User: The target is a thioredoxin domain-containing protein from Methanosarcina, possibly just one domain of it: MKRLHKIQDKERVSFSFPLFSKKPLFILTIFCFLLFSSGCTDNSGNEAEFVEVTKDINDSGSGAELVEVTNLSQIDEALTKGPVVLKLGSKGCIPCKEQEEVLSELLPIYQDSASIMLIDIKEYPEFATTFGVRVIPDTCIIEGIEDGKYMYMRQDGSKSSERASARFLGVVDKETLSETLEKALESRNTGE

The starting design is a 64-residue minibinder: RQKEIKRIIRKIKAKLKRLKYLLEELEEEEDEETAEIIIEGIEELIETIKKDIKELKENMQELQ

Predicted starting complex, target first:
Amino acid sequence: MKRLHKIQDKERVSFSFPLFSKKPLFILTIFCFLLFSSGCTDNSGNEAEFVEVTKDINDSGSGAELVEVTNLSQIDEALTKGPVVLKLGSKGCIPCKEQEEVLSELLPIYQDSASIMLIDIKEYPEFATTFGVRVIPDTCIIEGIEDGKYMYMRQDGSKSSERASARFLGVVDKETLSETLEKALESRNTGE
Amino acid sequence: RQKEIKRIIRKIKAKLKRLKYLLEELEEEEDEETAEIIIEGIEELIETIKKDIKELKENMQELQ
């Protein structure tokens, strides 16, 4: 019947979280609402046109689109051709849509050397478990396969079989993704 | 010169936006394991911002 009271003394740190979450949060919620409302009122007939305009602009390309993953073997097949940029998210997730816009900008640049693929974890919750995804959008760059494991490229140019050490949480900018993807491309050309 | 400085600033701004998002997710997260994952993501993001600031300093000294 022994106790570690000294550990309990450090628990008094409870202070900072409760104070923060009570009041100032309201302002952040209003900010998010204002941005969303502005977008919605203006495009009652134009939402379909956004999708079509994107495809029309890219018609001279090989018809490349962001690939939705419905079977994990699609990733393995894509890796025979080049590295894979894999984003996990959902269709109702606003930051996930922002991430897809960034990925769409990368696609015409990299479509001949890499694959850009999407997983919808609401439609395929088993894939969220497979990749250990708890926060979306979640993006990683798979450089290749070694010993039956995916090898993920980190932003610093190192590889790891541990996805948690290499994935990006939240909306990742185009330059960070491009730099990391370029390192994956270089890795395949020199060592693989 | 100004072009490279603007590029670096754009990278920092994007990372600050991502940092804000992760902090908002952390504030609402009730699961301790998920919160720890978000904290690790924040730490990694801050390190990359530090690297960008170092690059910015180097480019600004070249303007002198």

Which site is involved?

Model: A patch of target loops around residues 132–137 and 170–173, with neighboring strand and helix residues. All structures and binding effects here are computed, and none is measured.

User: The starting binder has no reliable pose, so its residues have no known contacts. In the first trial, does L16→F/I37→E/M60→I lose or gain predicted affinity?

Model: It loses predicted affinity. These helix swaps yield no dependable pose, so contacts cannot explain why.

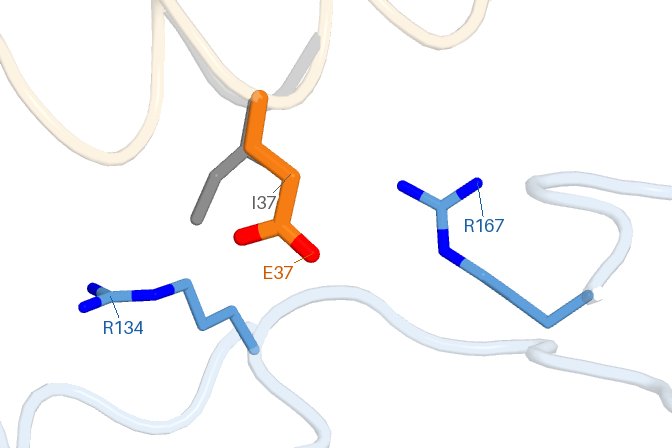
I37→E with target R134 and R167; old side chains are gray, new ones orange and target residues blue. Each close-up shows one of several predicted models, with close polar atoms joined by dashes; the description keeps to bonds found in a majority of the models.

User: Does R18→E/K20→R/L22→M, all in the first helix, reduce the starting binder's computed affinity?

Model: Yes, predicted affinity decreases. One swap reverses a charge, but the pose remains uncertain and the cause unknown.

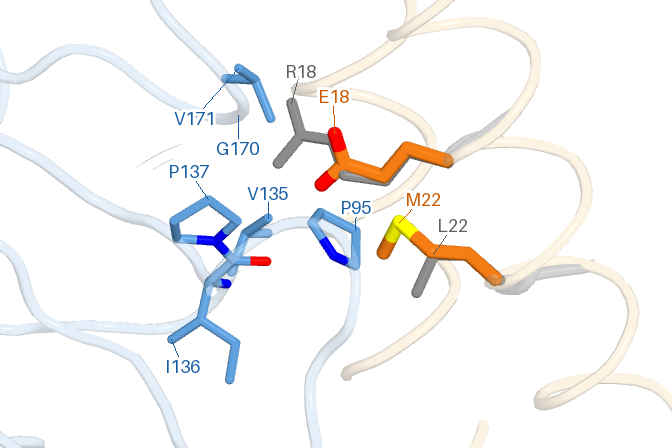
R18→E/L22→M with target P95, V135, G170 and V171.

User: True or false: Y21→V/D31→E/E44→F, spanning both helices and their connecting loop, is predicted to bind less tightly than the start.

Model: True, in the predictions. Again there is no trustworthy pose to interpret, and the start remains the running best.

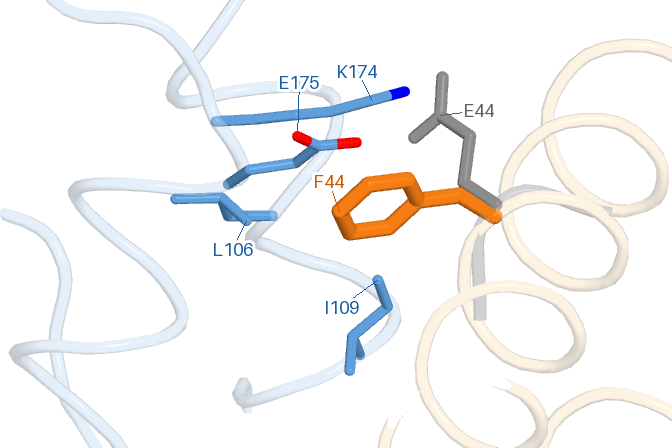
E44→F with target L106, I109, K174 and E175.

User: Does Y21→W/I37→E/K57→E, at helix positions without established contacts, lose or gain modelled affinity?

Model: It gains a great deal of predicted affinity and becomes the running best. Binder W21 rests against target P95, V135 and G170, while binder E37 forms salt bridges with target R134 and R167. E57 makes no lasting contact. A broad ring on a nonpolar patch and an acid between arginines plausibly work together, though no swap is isolated, and I37→E did not rescue the first trial.

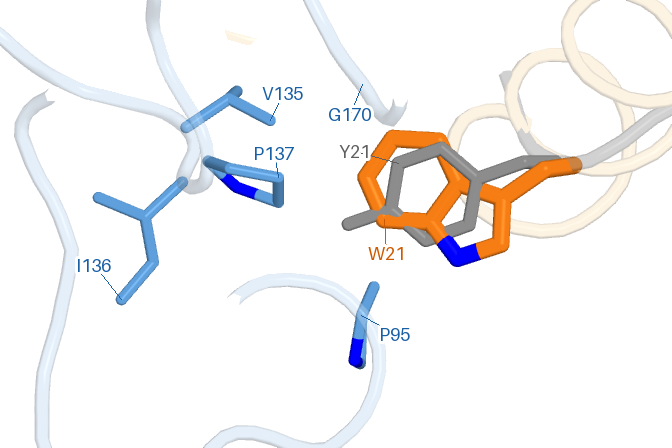
Y21→W with target P95, V135, P137 and G170.

User: Does R7→Q/K17→V/E37→Q reduce expected affinity? Binder R7 touches target E175 and pairs with E179, binder K17 grazes target E98, and binder E37 bridges the two arginines.

Model: Yes, predicted affinity falls sharply, and the pose becomes unreliable. Removing three charges, two of them in salt bridges, is a likely cause.

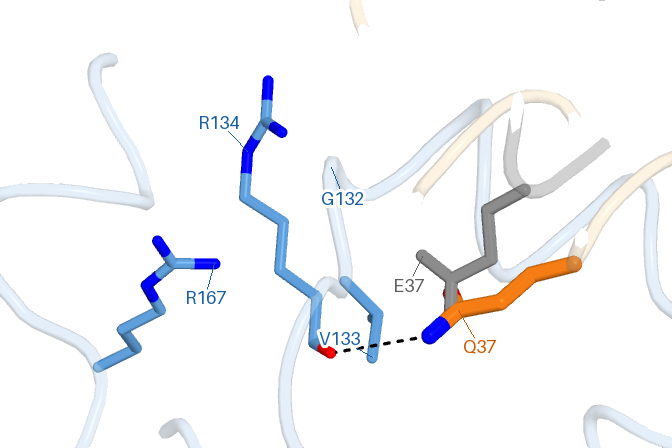
E37→Q with target R134 and R167.

User: True or false: R7→I/R18→I/E29→Y is expected to bind less tightly than the running best. Besides R7's salt bridge, binder R18 lies along target G170–V172 and hydrogen-bonds to the L169 backbone. Binder E29's backbone bonds to target R3.

Model: True, it is modelled to bind far less tightly, without a settled pose. Isoleucine has neither arginine's reach nor its charge, which may matter at either position.

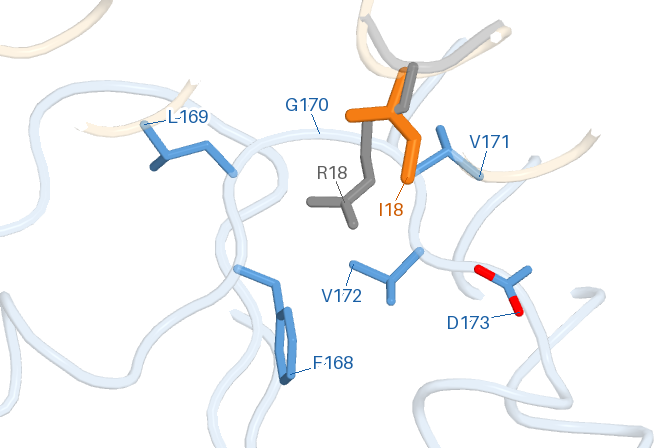
R18→I with target L169, G170, V171 and V172.

User: Binder T48, in the second helix, sits against target Q155. Does T48→V lose or gain computed affinity?

Model: It loses heavily in the prediction, and no clear pose remains. Valine is similar in size but lacks the hydroxyl, so a polar group may suit this glutamine neighbor better.

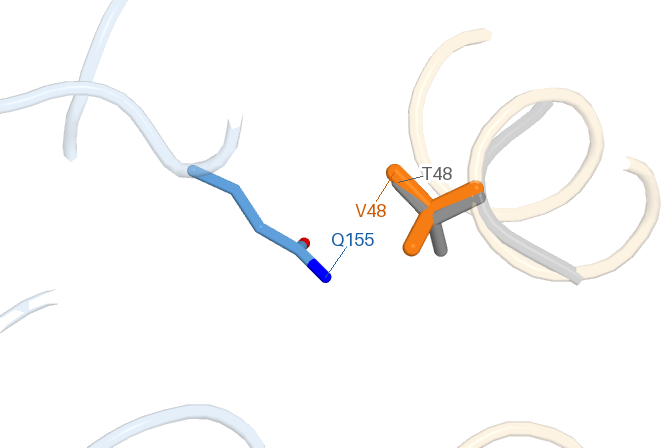
T48→V with target Q155.

User: Does K17→S reduce predicted affinity? This binder lysine only brushes target E98.

Model: Yes, computed affinity drops steeply and the pose becomes uncertain. So light a contact hardly explains that. Lost charge attraction or serine's weaker helix preference might contribute.

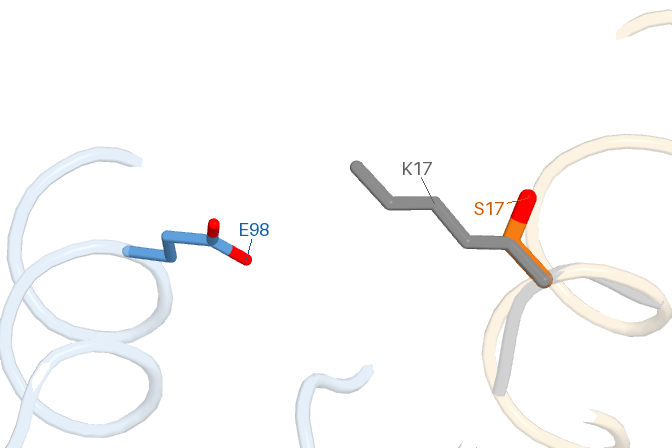
K17→S with target E98.

User: True or false: R18→L/D31→R/E32→I is modelled to bind less tightly. Binder R18 lines the target's 170–172 loop, binder D31 pairs with target R134, and binder E32 grazes target K6.

Model: True, predicted binding is much weaker, with no dependable pose. An arginine at binder position 31 could repel target R134, although the other swaps may share the blame.

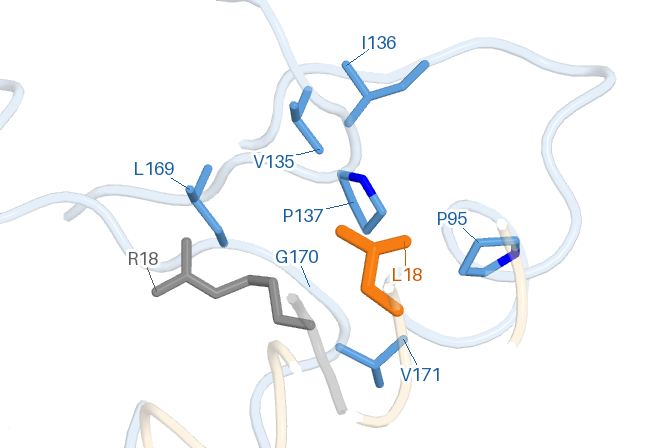
R18→L with target L169, G170 and V171.

User: Does E33→N/A35→F/E37→P lose or gain expected affinity? Both binder glutamates pair with target R134, E37 also with R167, and binder A35 has no regular partner.

Model: It loses much of its predicted affinity, along with a credible pose. Two acids facing the arginines disappear, and proline probably disrupts the second helix.

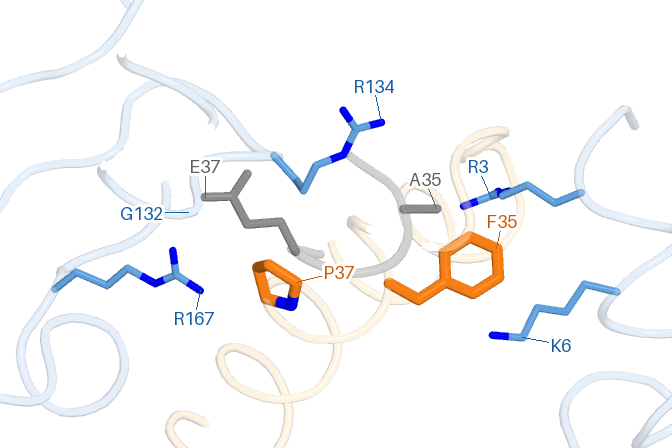
E37→P/A35→F with target R3, K6, R134 and R167.

User: Does L16→F/W21→H/E43→N reduce computed affinity? Binder L16 touches target F31, binder W21 covers target P95, V135 and G170, and binder E43 has no stable contact.

Model: Yes, modelled affinity decreases greatly, and placement becomes uncertain. The smaller, more polar histidine may cover that patch poorly, but it is not tested alone.

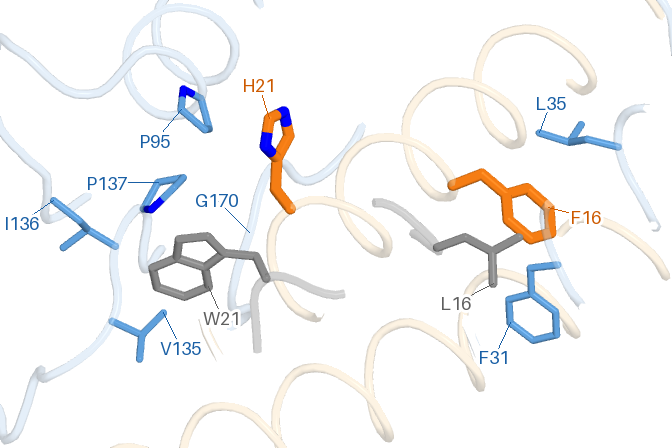
W21→H/L16→F with target F31, P95, V135 and G170.

User: True or false: I12→L/A14→M/D31→E is predicted to bind less tightly. Binder I12 skims target F31, binder A14 sits against target D173, and binder D31 pairs with target R134.

Model: True, by a wide predicted margin, and without a reliable pose. Two swaps are conservative, so crowding by methionine is a reasonable suspect.

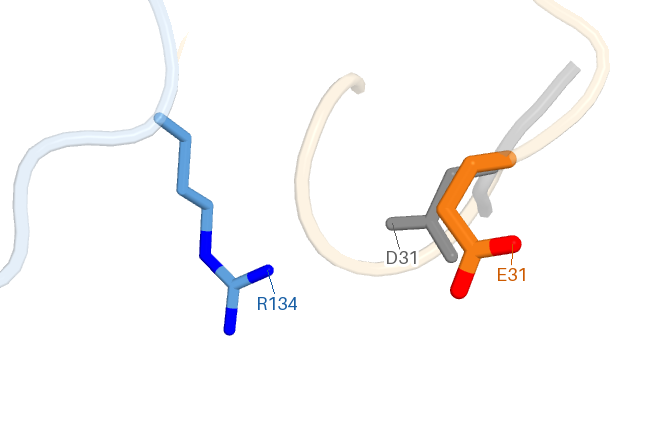
D31→E with target R134.

User: Does K11→F/A14→K/L56→I lose or gain modelled affinity? Binder K11 touches target E175 and pairs with E179, binder A14 meets target D173, and binder L56 meets target L34.

Model: It suffers a large predicted loss and has no clear pose. Phenylalanine cannot keep the salt bridge. Lysine at 14 could complement target D173 but, like methionine, may be too bulky.

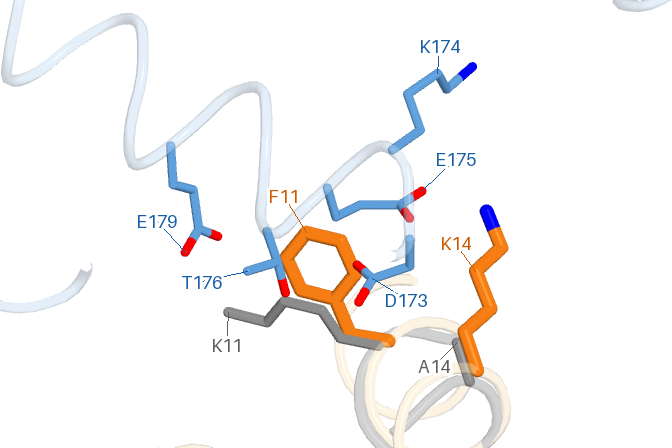
K11→F/A14→K with target D173, E175 and E179.

User: Binder I38 rests on target V135. Does I38→F reduce expected affinity?

Model: Yes, predicted affinity decreases sharply. F38 still touches target V135, but the binder shifts: its E33 gains packing against target R134, while its K11 loses packing against target E179. The ring seems too large for this spot.

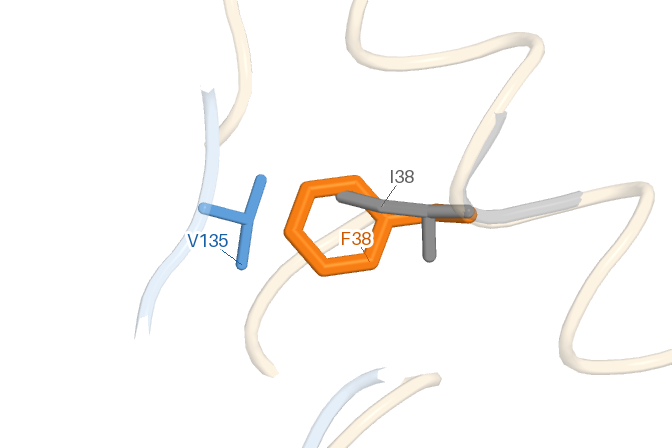
I38→F with target V135.

User: True or false: L16→F/E40→D/E43→K is expected to bind less tightly. Binder L16 touches target F31, while neither glutamate has a steady partner.

Model: True, it is predicted to bind less tightly. The pose moves, and none of the new residues holds a target contact. Losing the leucine's packing may contribute.

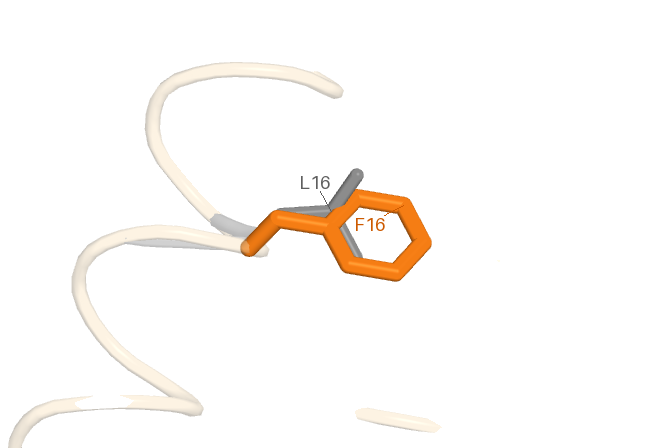
L16→F, with no target residue near enough to draw.

User: Binder G41, in the second helix, has no consistent target contact. Does G41→A lose or gain computed affinity?

Model: It gains predicted affinity and becomes the running best. The new methyl group meets target L169, and alanine probably steadies the helix too. As the pose shifts, binder R18 loses its hydrogen bond to the target L169 backbone, so that bond appears dispensable.

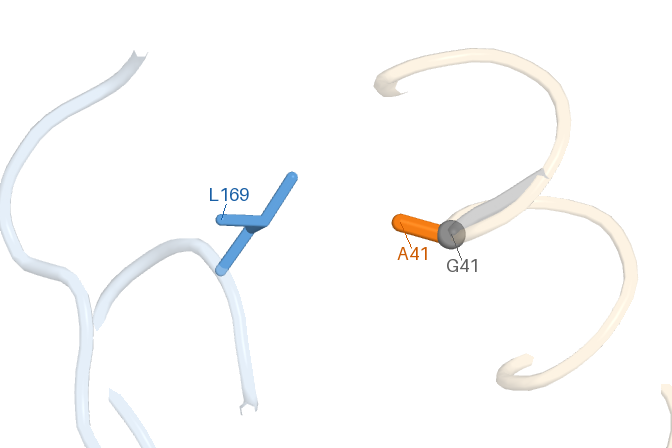
G41→A with target L169.

User: Does E25→Q/E47→K/M60→I reduce modelled affinity? None of these binder residues holds a target contact.

Model: No, predicted affinity increases, and these swaps are kept. The pose shifts, but the new residues also lack lasting contacts, leaving the gain unexplained. A less negative overall charge is one possibility.

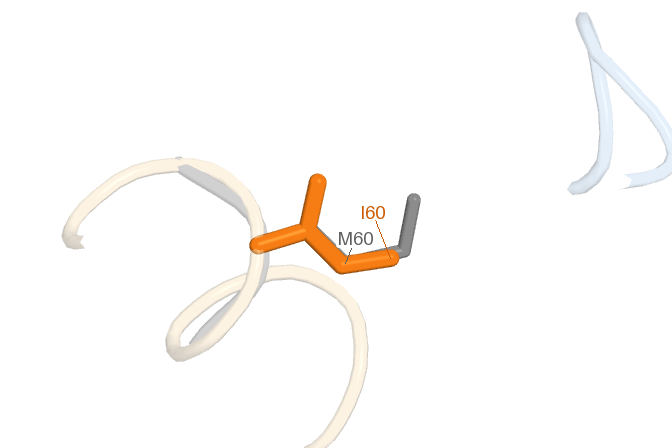
M60→I, with no target residue near enough to draw.

User: Which design is best overall, and what does this target want?

Model: The best carries Y21→W/E25→Q/I37→E/G41→A/E47→K/K57→E/M60→I. It has a confident modelled interface and is predicted to bind far better than the start: RQKEIKRIIRKIKAKLKRLKWLLEQLEEEEDEETAEEIIEAIEELIKTIKKDIKELEENIQELQ

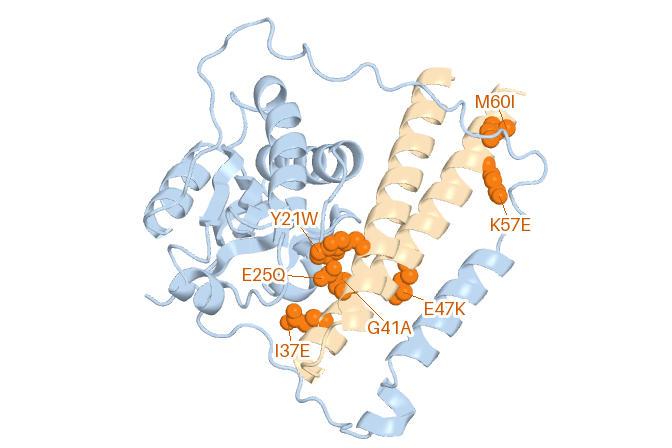
The final complex, with the target pale blue, the binder pale orange and side chains that differ from the start as orange spheres.

The predictions favor a nonpolar center flanked by complementary charges. Binder W21 supplies a broad ring over target P95, V135, P137 and G170. Aliphatic binder residues surround it, with I38 on target V135, and L22 and the small A41 on target L169. Binder R18 lays a long side chain along target G170–V172.

On one flank, binder acids D31, E33 and E37 pair with target R134, and E37 also reaches R167. On the other, binder bases R7, R10 and K11 meet target E175 and E179. The predictions also favor keeping binder A14 small beside target D173, threonine at binder 48 beside target Q155, and lysine at binder 17.

The clearest things to avoid, each tested alone, are I38→F, T48→V and K17→S. Combined swaps also argue, less conclusively, against neutralizing or reversing the paired charges, shrinking W21, replacing R18, enlarging A14 or putting proline in the second helix.